# Side-chain changes in a minibinder against TsaE

The target was the tRNA threonylcarbamoyladenosine biosynthesis protein TsaE from the Bacteroidota/Chlorobiota group.

Target sequence: MDTLRTHSETETIQAGRQFALQLKPGDIVACYGELGSGKTRFIKGICEALGVREHVASPTFTIMNVYSAGSTPVYHFDLYRIASYSELDELGFEEYALDDGICLIEWAEKADEVLPRERYEVRFQLGASEQERELSISRLYGVAA

Starting binder sequence: SERERRRALRDRLVALVEEEARAQGLSRAEIAQAKFNLGQMFVALRDGDEEQYRQPRDPANPRLREIAEEALRQL

A model of the two together, with the target as the first chain:
Amino acid sequence: MDTLRTHSETETIQAGRQFALQLKPGDIVACYGELGSGKTRFIKGICEALGVREHVASPTFTIMNVYSAGSTPVYHFDLYRIASYSELDELGFEEYALDDGICLIEWAEKADEVLPRERYEVRFQLGASEQERELSISRLYGVAA
Amino acid sequence: SERERRRALRDRLVALVEEEARAQGLSRAEIAQAKFNLGQMFVALRDGDEEQYRQPRDPANPRLREIAEEALRQL
Repeated sequence: MDTLRTHSETETIQAGRQFALQLKPGDIVACYGELGSGKTRFIKGICEALGVREHVASPTFTIMNVYSAGSTPVYHFDLYRIASYSELDELGFEEYALDDGICLIEWAEKADEVLPRERYEVRFQLGASEQERELSISRLYGVAA
Repeated sequence: SERERRRALRDRLVALVEEEARAQGLSRAEIAQAKFNLGQMFVALRDGDEEQYRQPRDPANPRLREIAEEALRQL
């Protein structure tokens, strides 16, 4: 688990760019944190590093926007408005999370019971000052069958 | 059960939308977006929220939207 601090939105975007260097098709990035904690800025940095040309904004009302990173789709979810796992099932969420694209999820606690164990978790906390954020980055591993 | 019927219908419509999107040469990302928009349609119809269903989140391919809408009218 790695912990880092950022002191501006620009630094949080840069942290996302650096983090993206390790991402591969099939990876899941589950983001946890309160509103305004930096999730979307971090995801914007990831998308920039992957070569996404589309406008990146949180899909709070649309739930998912899909971007292109070359031939690899990038599934950007915001699960804030999701009320139940039944709703996730009706939306077909697992099809995208289990695909060999890259899946970036805001408010990932809404999907904890259905996400694969093998994933990145990024937890965002407000820091001591208005612009400061603390990011805790972990890679979770599943047990091989 | 009603849940099983809804899932079967969704799967059929997703397959039709995907087939048409591929025939039109849409990218993998565009196909995925079209399929997800159909899922939102099912959630919106369940909840009675036609505003979300009618959002122009799929303006790039109105043909796919027409296919999904026609299939739903057959119910």

Every structure and every effect on binding reported here was computed, not measured in an experiment.

## Round 1: Arg46 to Leu

With Arg46 changed to Leu in helix 2, the binder was predicted to bind about as before. Arginine had packed against the target's Glu90 and formed a salt bridge with it. Leucine made no lasting contact, and the binder's Phe36 and Val43 also lost their packing on target Leu91. The salt bridge appeared dispensable, and the starting design remained the incumbent, the best so far.

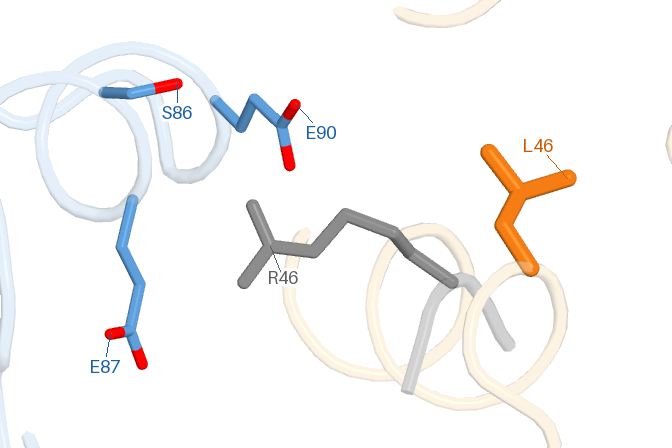
Arg46 to Leu near target Glu87 and Glu90, with the old side chain gray, the new one orange and target residues blue. Here and below, any dashes link polar atoms that lie close in one sampled model; a bond that most other predictions lack is treated as absent in the text.

## Round 2: Lys35 to Glu, Phe36 to Met, Gln40 to Leu, Val43 to Ile

Weaker binding was computed for these helix 2 changes, and they were dropped. Glu35 gave up lysine's salt bridge with target Glu95. Phe36 had packed among the target's Ile63, Met64, Phe77, Leu91 and Tyr96, whereas methionine no longer reached Ile63 or Phe77. Leu40 could not replace glutamine's hydrogen bond to the backbone of target Thr62, while Ile43 still packed on Leu91. Any of these losses may have contributed.

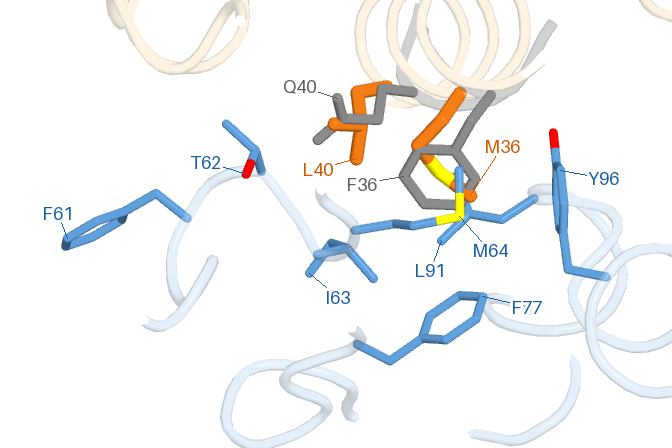
Phe36 to Met and Gln40 to Leu, with target Thr62, Ile63, Met64, Phe77, Leu91 and Tyr96.

## Round 3: Lys35 to Leu, Phe36 to Tyr, Gly39 to Asn, Gln52 to Arg

Against the incumbent, this variant was predicted to lose heavily, and it was discarded. It could not be placed reliably on the target, so its contacts were unknown. Leu35 lacked the charge to pair with target Glu95, and Tyr36 added a hydroxyl to a ring that had sat in hydrophobic surroundings. Gly39 and Gln52 had only grazed the target.

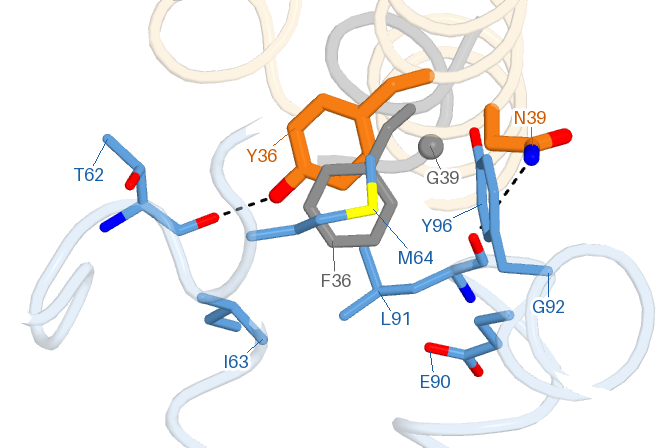
Phe36 to Tyr and Gly39 to Asn, with target Met64, Glu90, Leu91 and Tyr96.

## Round 4: Ser27 to Asn, Gly39 to Ser

Once both changes were in place, the binder was predicted to bind more tightly, and it became the incumbent. Loop residue 27 brushed target Ser68 before and after. In helix 2, serine packed on target Leu91, which glycine had hardly reached. A small side chain may have filled a gap there, although the two changes were not tested separately.

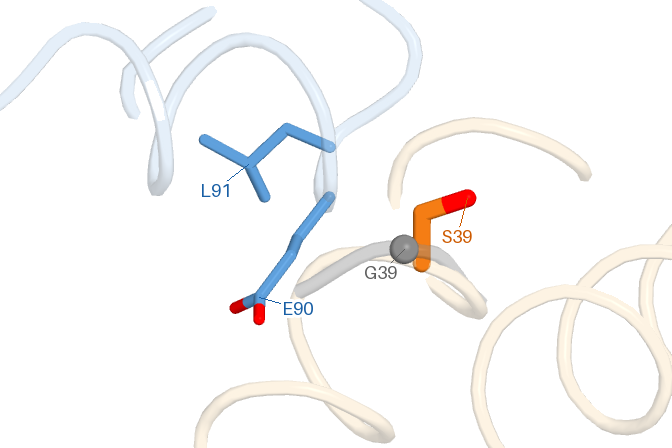
Gly39 to Ser beside target Glu90 and Leu91.

## Round 5: Arg10 to His, Ala29 to Trp, Lys35 to Ile, Gln40 to Ser

The computed result was much weaker binding, with no dependable model of the complex, and the incumbent stood. Ala29 had lain against the target's Val66 and Ser68, where tryptophan may have been too bulky. Isoleucine could not keep Lys35's salt bridge, and serine was probably too short for Gln40's hydrogen bonds to the backbone of target Phe61 and Thr62. Arg10, in helix 1, had made only glancing contact.

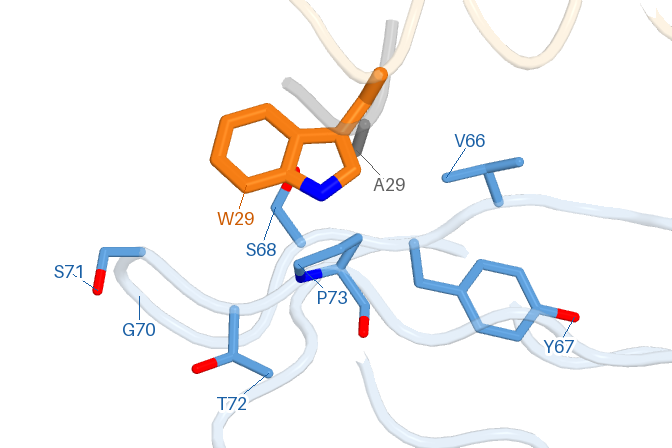
Ala29 to Trp, with target Val66, Tyr67, Ser68 and Pro73.

## Round 6: Arg10 to Val, Arg28 to Asp, Ala32 to Ile, Phe36 to Val

This set was expected to fall far behind the incumbent and was not kept. Again no trustworthy binding arrangement emerged. Arg28, in helix 2, had packed on target Pro73 and paired with Asp99 and Asp100, which would probably repel an aspartate. Val36 removed the aromatic ring, and Ile32 added bulk where alanine had met target Val66. The individual effects could not be separated.

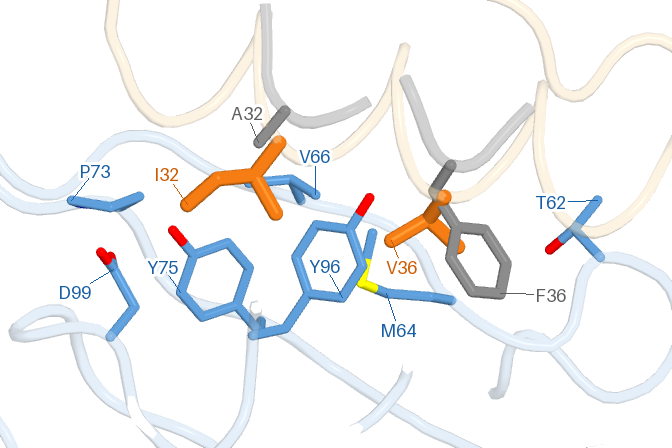
Phe36 to Val and Ala32 to Ile, laid onto the earlier design's pose, with target Met64, Val66, Tyr75 and Tyr96.

## Round 7: Leu9 to Ala, Arg46 to Met, Ala68 to Val, Glu69 to Leu

Carrying these changes, the binder was predicted to bind much as before, so the incumbent was retained. Binder positions 9, 68 and 69, in helices 1 and 4, made no persistent target contact in either form. Met46 lost the salt bridge with target Glu90, which, as in round 1, seemed to matter little.

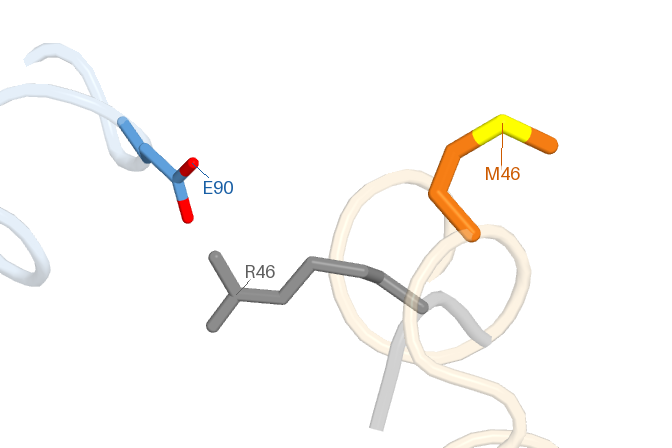
Arg46 to Met beside target Glu90.

## Round 8: Arg6 to Leu, Ala32 to Leu, Phe36 to Leu, Gln52 to His

Far weaker binding was computed for this combination, which had no reliable position on the target and was rejected. In the incumbent, Arg6 had only skimmed target Glu90, and Gln52 had no steady partner. Suspicion therefore fell on helix 2, where Leu32 enlarged the side chain facing target Val66 and Leu36 shrank the one among the hydrophobic residues.

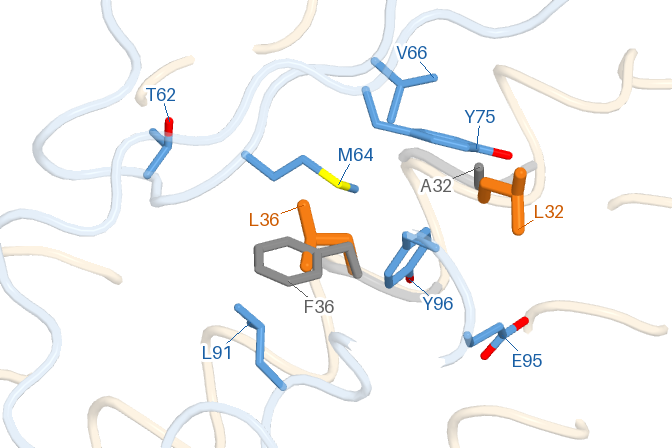
Phe36 to Leu and Ala32 to Leu, with target Met64, Val66, Tyr75, Leu91 and Tyr96.

## Round 9: Arg28 to Lys, Gln40 to Glu, Val43 to Thr, Arg54 to Phe

Relative to the incumbent, this variant was predicted to lose on binding, and it was set aside. Lys28 kept target Pro73 and Asp99 but not Asp100, perhaps because arginine's broader charged group spans two carboxylates better. Glu40, lacking glutamine's amide donor, lost the hydrogen bonds to the target backbone. The more polar Thr43 only grazed target Glu90 and Leu91, where valine had packed. Position 54 stayed out of contact.

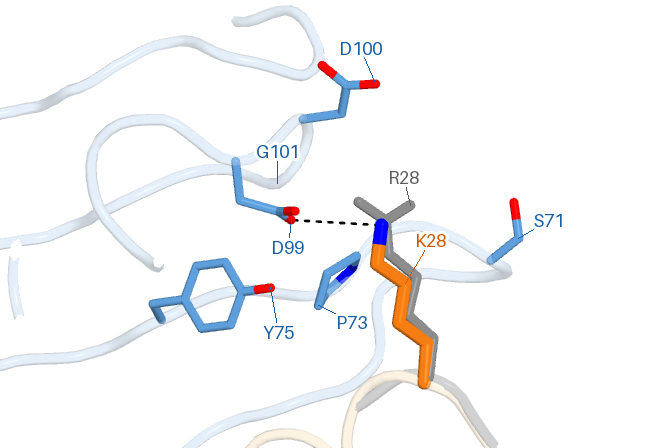
Arg28 to Lys, with target Pro73, Asp99 and Asp100.

## Round 10: Phe36 to Leu

With Phe36 alone changed to Leu, the binder was predicted to bind far more loosely, and phenylalanine was kept. Leucine preserved the packing on target Met64 and Tyr96 and the backbone hydrogen bond to Tyr96, but lost Ile63, Phe77 and Leu91. The binder's Gln33 also lost its hydrogen bond to the Met64 backbone. Hydrophobicity alone seemed insufficient, as this site apparently needed the ring's size and shape.

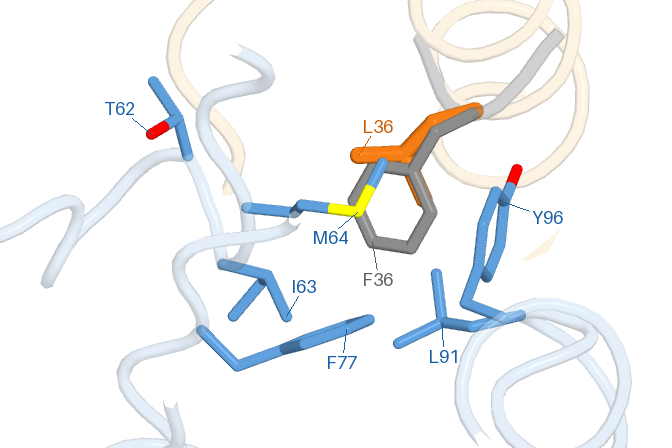
Phe36 to Leu among target Ile63, Met64, Phe77, Leu91 and Tyr96.

## Round 11: Asp11 to Leu, Arg54 to Glu

Essentially unaltered binding was computed for this pair, leaving the incumbent in place. In helix 1, Leu11 came into slight contact with target Glu95, where aspartate had made no stable contact. Position 54, in helix 3, engaged the target with neither charge, consistent with the tie.

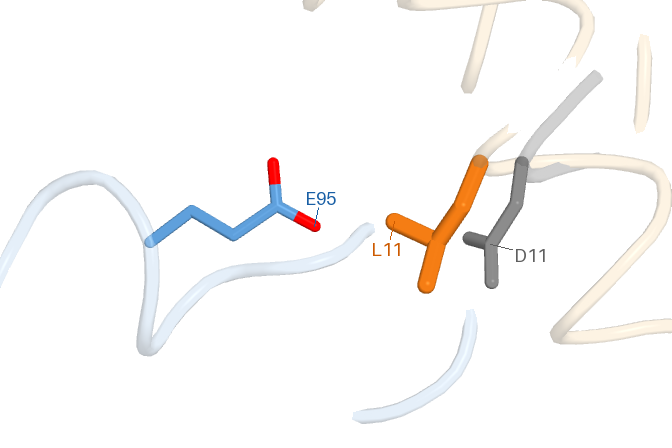
Asp11 to Leu near target Glu95.

## Round 12: Asp47 to Asn

Against the incumbent, Asp47 to Asn was predicted to win on binding, and it was carried forward. Neither residue at this helix 2 position made steady contact with the target, so contacts did not explain the gain. Removing a negative charge may have suited the acidic target surface at longer range.

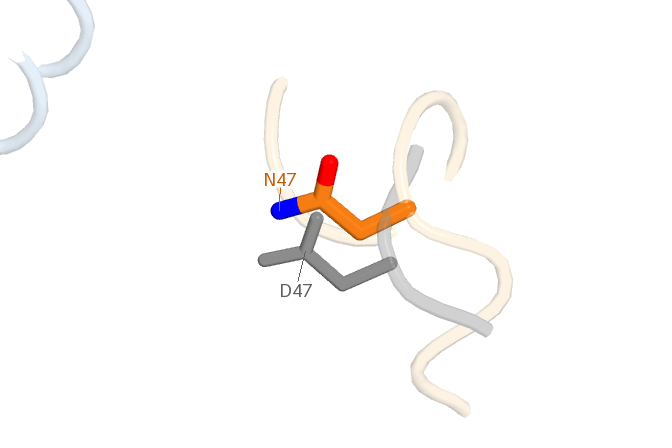
Asp47 to Asn, with no target residue close enough to be drawn.

## Round 13: Ala32 to Glu, Glu50 to Ala, Gln52 to Glu, Leu64 to Phe

Once these changes were made, the binder was predicted to bind more loosely, and the incumbent held. Glu32 kept alanine's packing on target Val66 and added Tyr75, while the binder's Ala29 gained target Tyr67. However, Glu52 lost glutamine's light contact with target Phe61 and Ile63, and Arg28 lost a hydrogen bond to the backbone of target Ser71. Binder positions 50 and 64 remained out of contact.

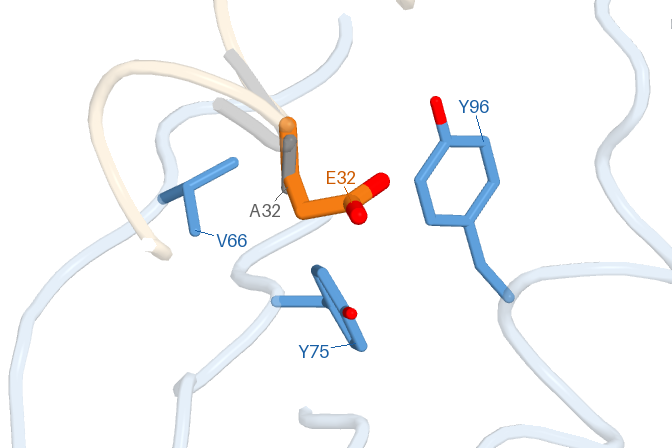
Ala32 to Glu, with target Val66, Tyr75 and Tyr96.

## Round 14: Gln52 to Glu

Much weaker binding was computed for Gln52 to Glu alone, and glutamine was kept. This helix 3 residue exchanged faint contact with target Phe61 and Ile63 for faint contact with Arg81. Elsewhere, Lys35 replaced Arg10 as the partner of target Glu95, Arg10 bonded to the Glu90 backbone, and Arg28 lost its Ser71 bond. These shifts hardly explained so large a loss, though a charge may be unwelcome beside hydrophobic residues. This change may also have driven the loss in round 13.

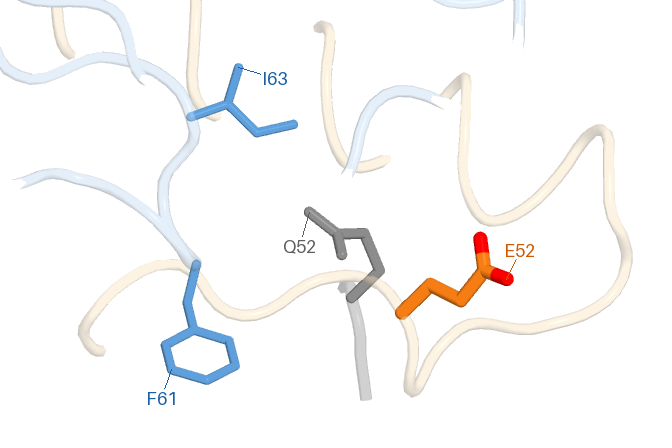
Gln52 to Glu near target Phe61 and Ile63.

## Round 15: Arg28 to Lys, Phe36 to Gly, Val43 to His, Gln55 to Tyr

This variant was expected to lose to the incumbent by a wide margin and was discarded. Gly36 left the hydrophobic site nearly empty, and Lys28 again held only one target aspartate, this time Asp100. His43 packed on target Ile63 and Leu91, while Tyr55 lost glutamine's light contact with Phe61 and Thr62. The binder shifted, gaining helix 1 contacts at target Asp89 and Glu90 as Ala29 and Ala32 left Val66 and Gln33 left the Met64 backbone. Given round 10, the missing ring was a probable contributor.

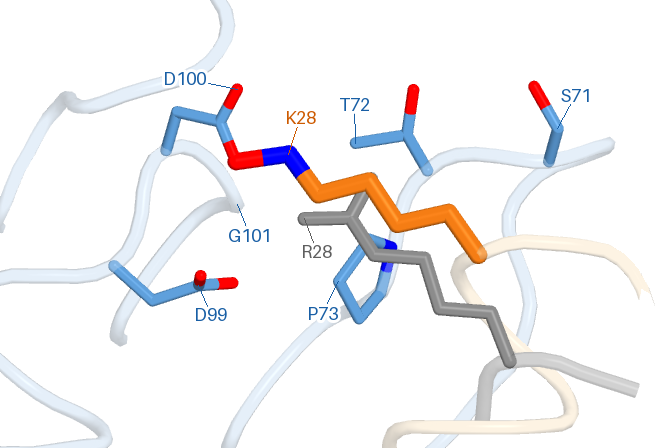
Arg28 to Lys, with target Ser71, Pro73, Asp99 and Asp100.

## Round 16: Asn61 to Thr

With its Asn61 changed to Thr, the binder was predicted to bind more loosely, so asparagine stayed. This loop position had no lasting target contact in either form. The contacts of the binder's Arg10, Lys35 and Arg28 rearranged much as in round 14. An indirect effect through loop shape was possible, but the contacts gave no clear cause.

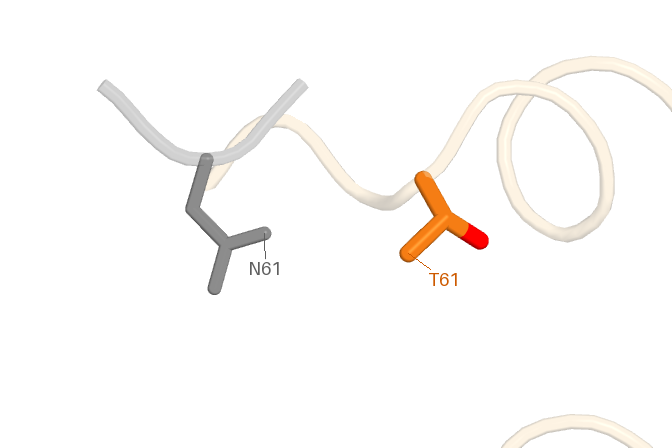
Asn61 to Thr, with the old binder laid onto the new pose and no target residue close enough to be drawn.

## Round 17: Ser39 to Trp

A large loss of binding was computed for Ser39 to Trp, and serine was retained. Tryptophan still packed on target Leu91 and added a hydrogen bond to the Glu90 backbone. The binder also gained contacts with target Asp89, Tyr67 and Ser68, but Phe36 lost target Phe77 and Arg28 lost its Ser71 bond. The bulky ring may have disturbed the seating of helix 2 despite the added contacts.

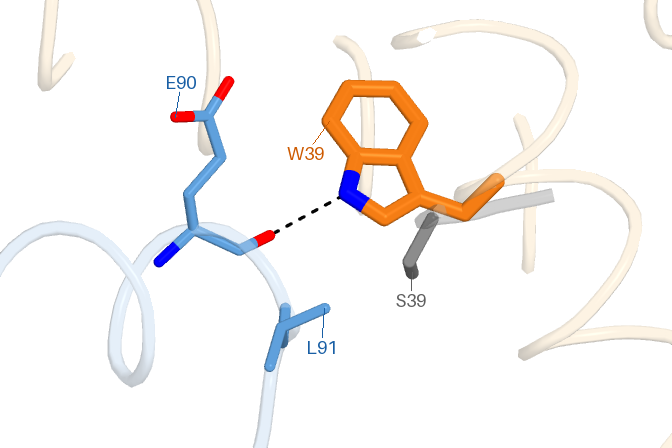
Ser39 to Trp beside target Glu90 and Leu91.

## Round 18: Asp11 to Leu, Ala32 to Glu, Leu45 to Lys, Arg73 to Ala

Against the incumbent, this variant was predicted to win on binding, and all four changes were kept. Leu11 removed a negative charge close to target Glu95, although it had brought no gain as part of round 11. Glu32 again packed on target Val66 and Tyr75, presumably through its methylene groups. Binder positions 45 and 73 were not in contact.

Elsewhere, Arg3 gained a salt bridge with target Asp89, Arg10 bonded to the Glu90 backbone, and Ala29 reached Tyr67. Phe36 lost target Phe77 and Leu91, and Arg28 lost its Ser71 bond, so those contacts were apparently not essential in themselves. No single change could be credited.

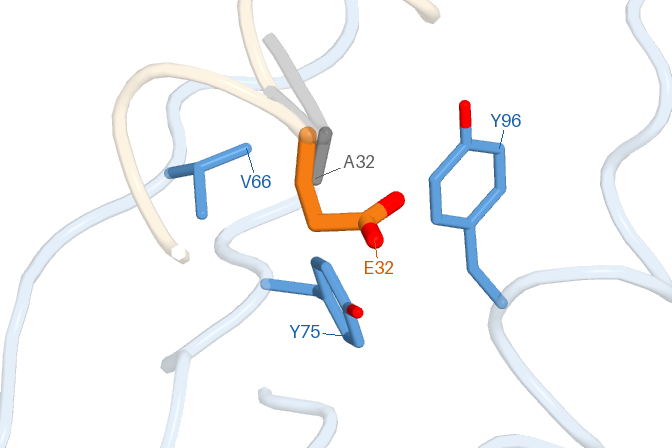
Ala32 to Glu, with target Val66, Tyr75 and Tyr96.

## Round 19: Arg3 to Ser, Ala29 to Leu, Arg46 to Thr, Gln55 to Arg

With these changes, the binder was predicted to bind far more loosely, and they were dropped. Ser3 and Thr46 gave up salt bridges with target Asp89 and Glu90, though the latter had seemed expendable earlier. Leu29 touched the same residues as alanine, and Arg55 kept target Phe61 but brought a like charge near Arg81. Arg28 lost target Asp100 and Gln33 its packing on Val66. Contacts regained by Phe36, Ser39 and Gln40 evidently did not compensate.

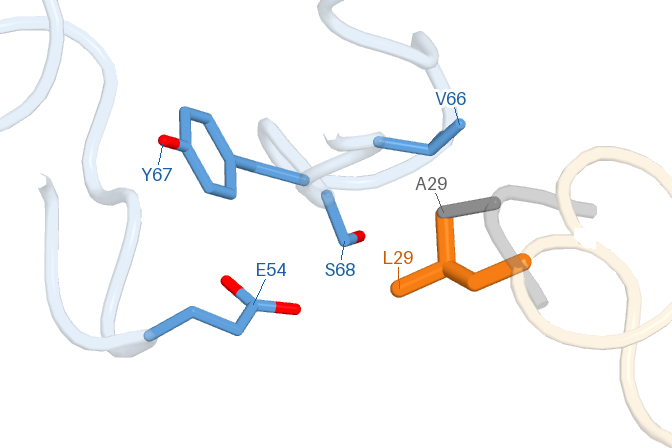
Ala29 to Leu, with target Val66, Tyr67 and Ser68.

## The final design and what the predictions favored

The round 18 design was the best overall, with a confidently modelled interface and much stronger predicted binding than the start. It carried Asp11 to Leu, Ser27 to Asn, Ala32 to Glu, Gly39 to Ser, Leu45 to Lys, Asp47 to Asn and Arg73 to Ala.

Final binder sequence: SERERRRALRLRLVALVEEEARAQGLNRAEIEQAKFNLSQMFVAKRNGDEEQYRQPRDPANPRLREIAEEALAQL

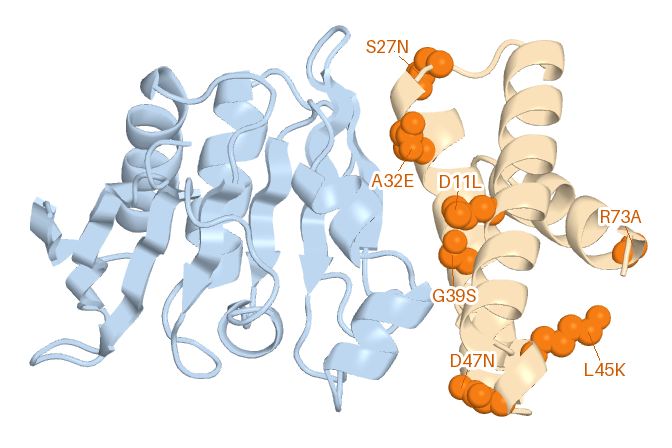
The whole final complex, with the target pale blue, the binder pale orange and side chains that differ from the start as orange spheres.

The predictions favored an interface carried by binder helix 2, with phenylalanine at position 36 against the target's Ile63, Met64 and Tyr96. Every variant that replaced it fared worse. Around it, the best design had Gln33 bonding to the backbone of target Met64 and Val66, Ala29 and Glu32 packing on Val66 and its neighbours, Gln40 on Thr62, and Val43 on Glu90 and Leu91. Position 39 favored a small residue such as serine, and position 52 a neutral glutamine, which finally bonded to the backbone of target Phe61 while Gln55 packed on that residue.

Arginines met the target's acidic groups: Arg28 at Asp99 and Asp100, Arg3 at Asp89, Arg6 and Arg46 at Glu90, and Arg10 at Glu95. Of these, only Arg46 was replaced without a predicted cost, though the others were changed only in combination. Single changes argued against leucine at binder position 36, tryptophan at 39, a negative charge at 47 or 52, and threonine at 61. Less directly, the predictions discouraged bulk at 29 and the loss of Arg28 or Gln40.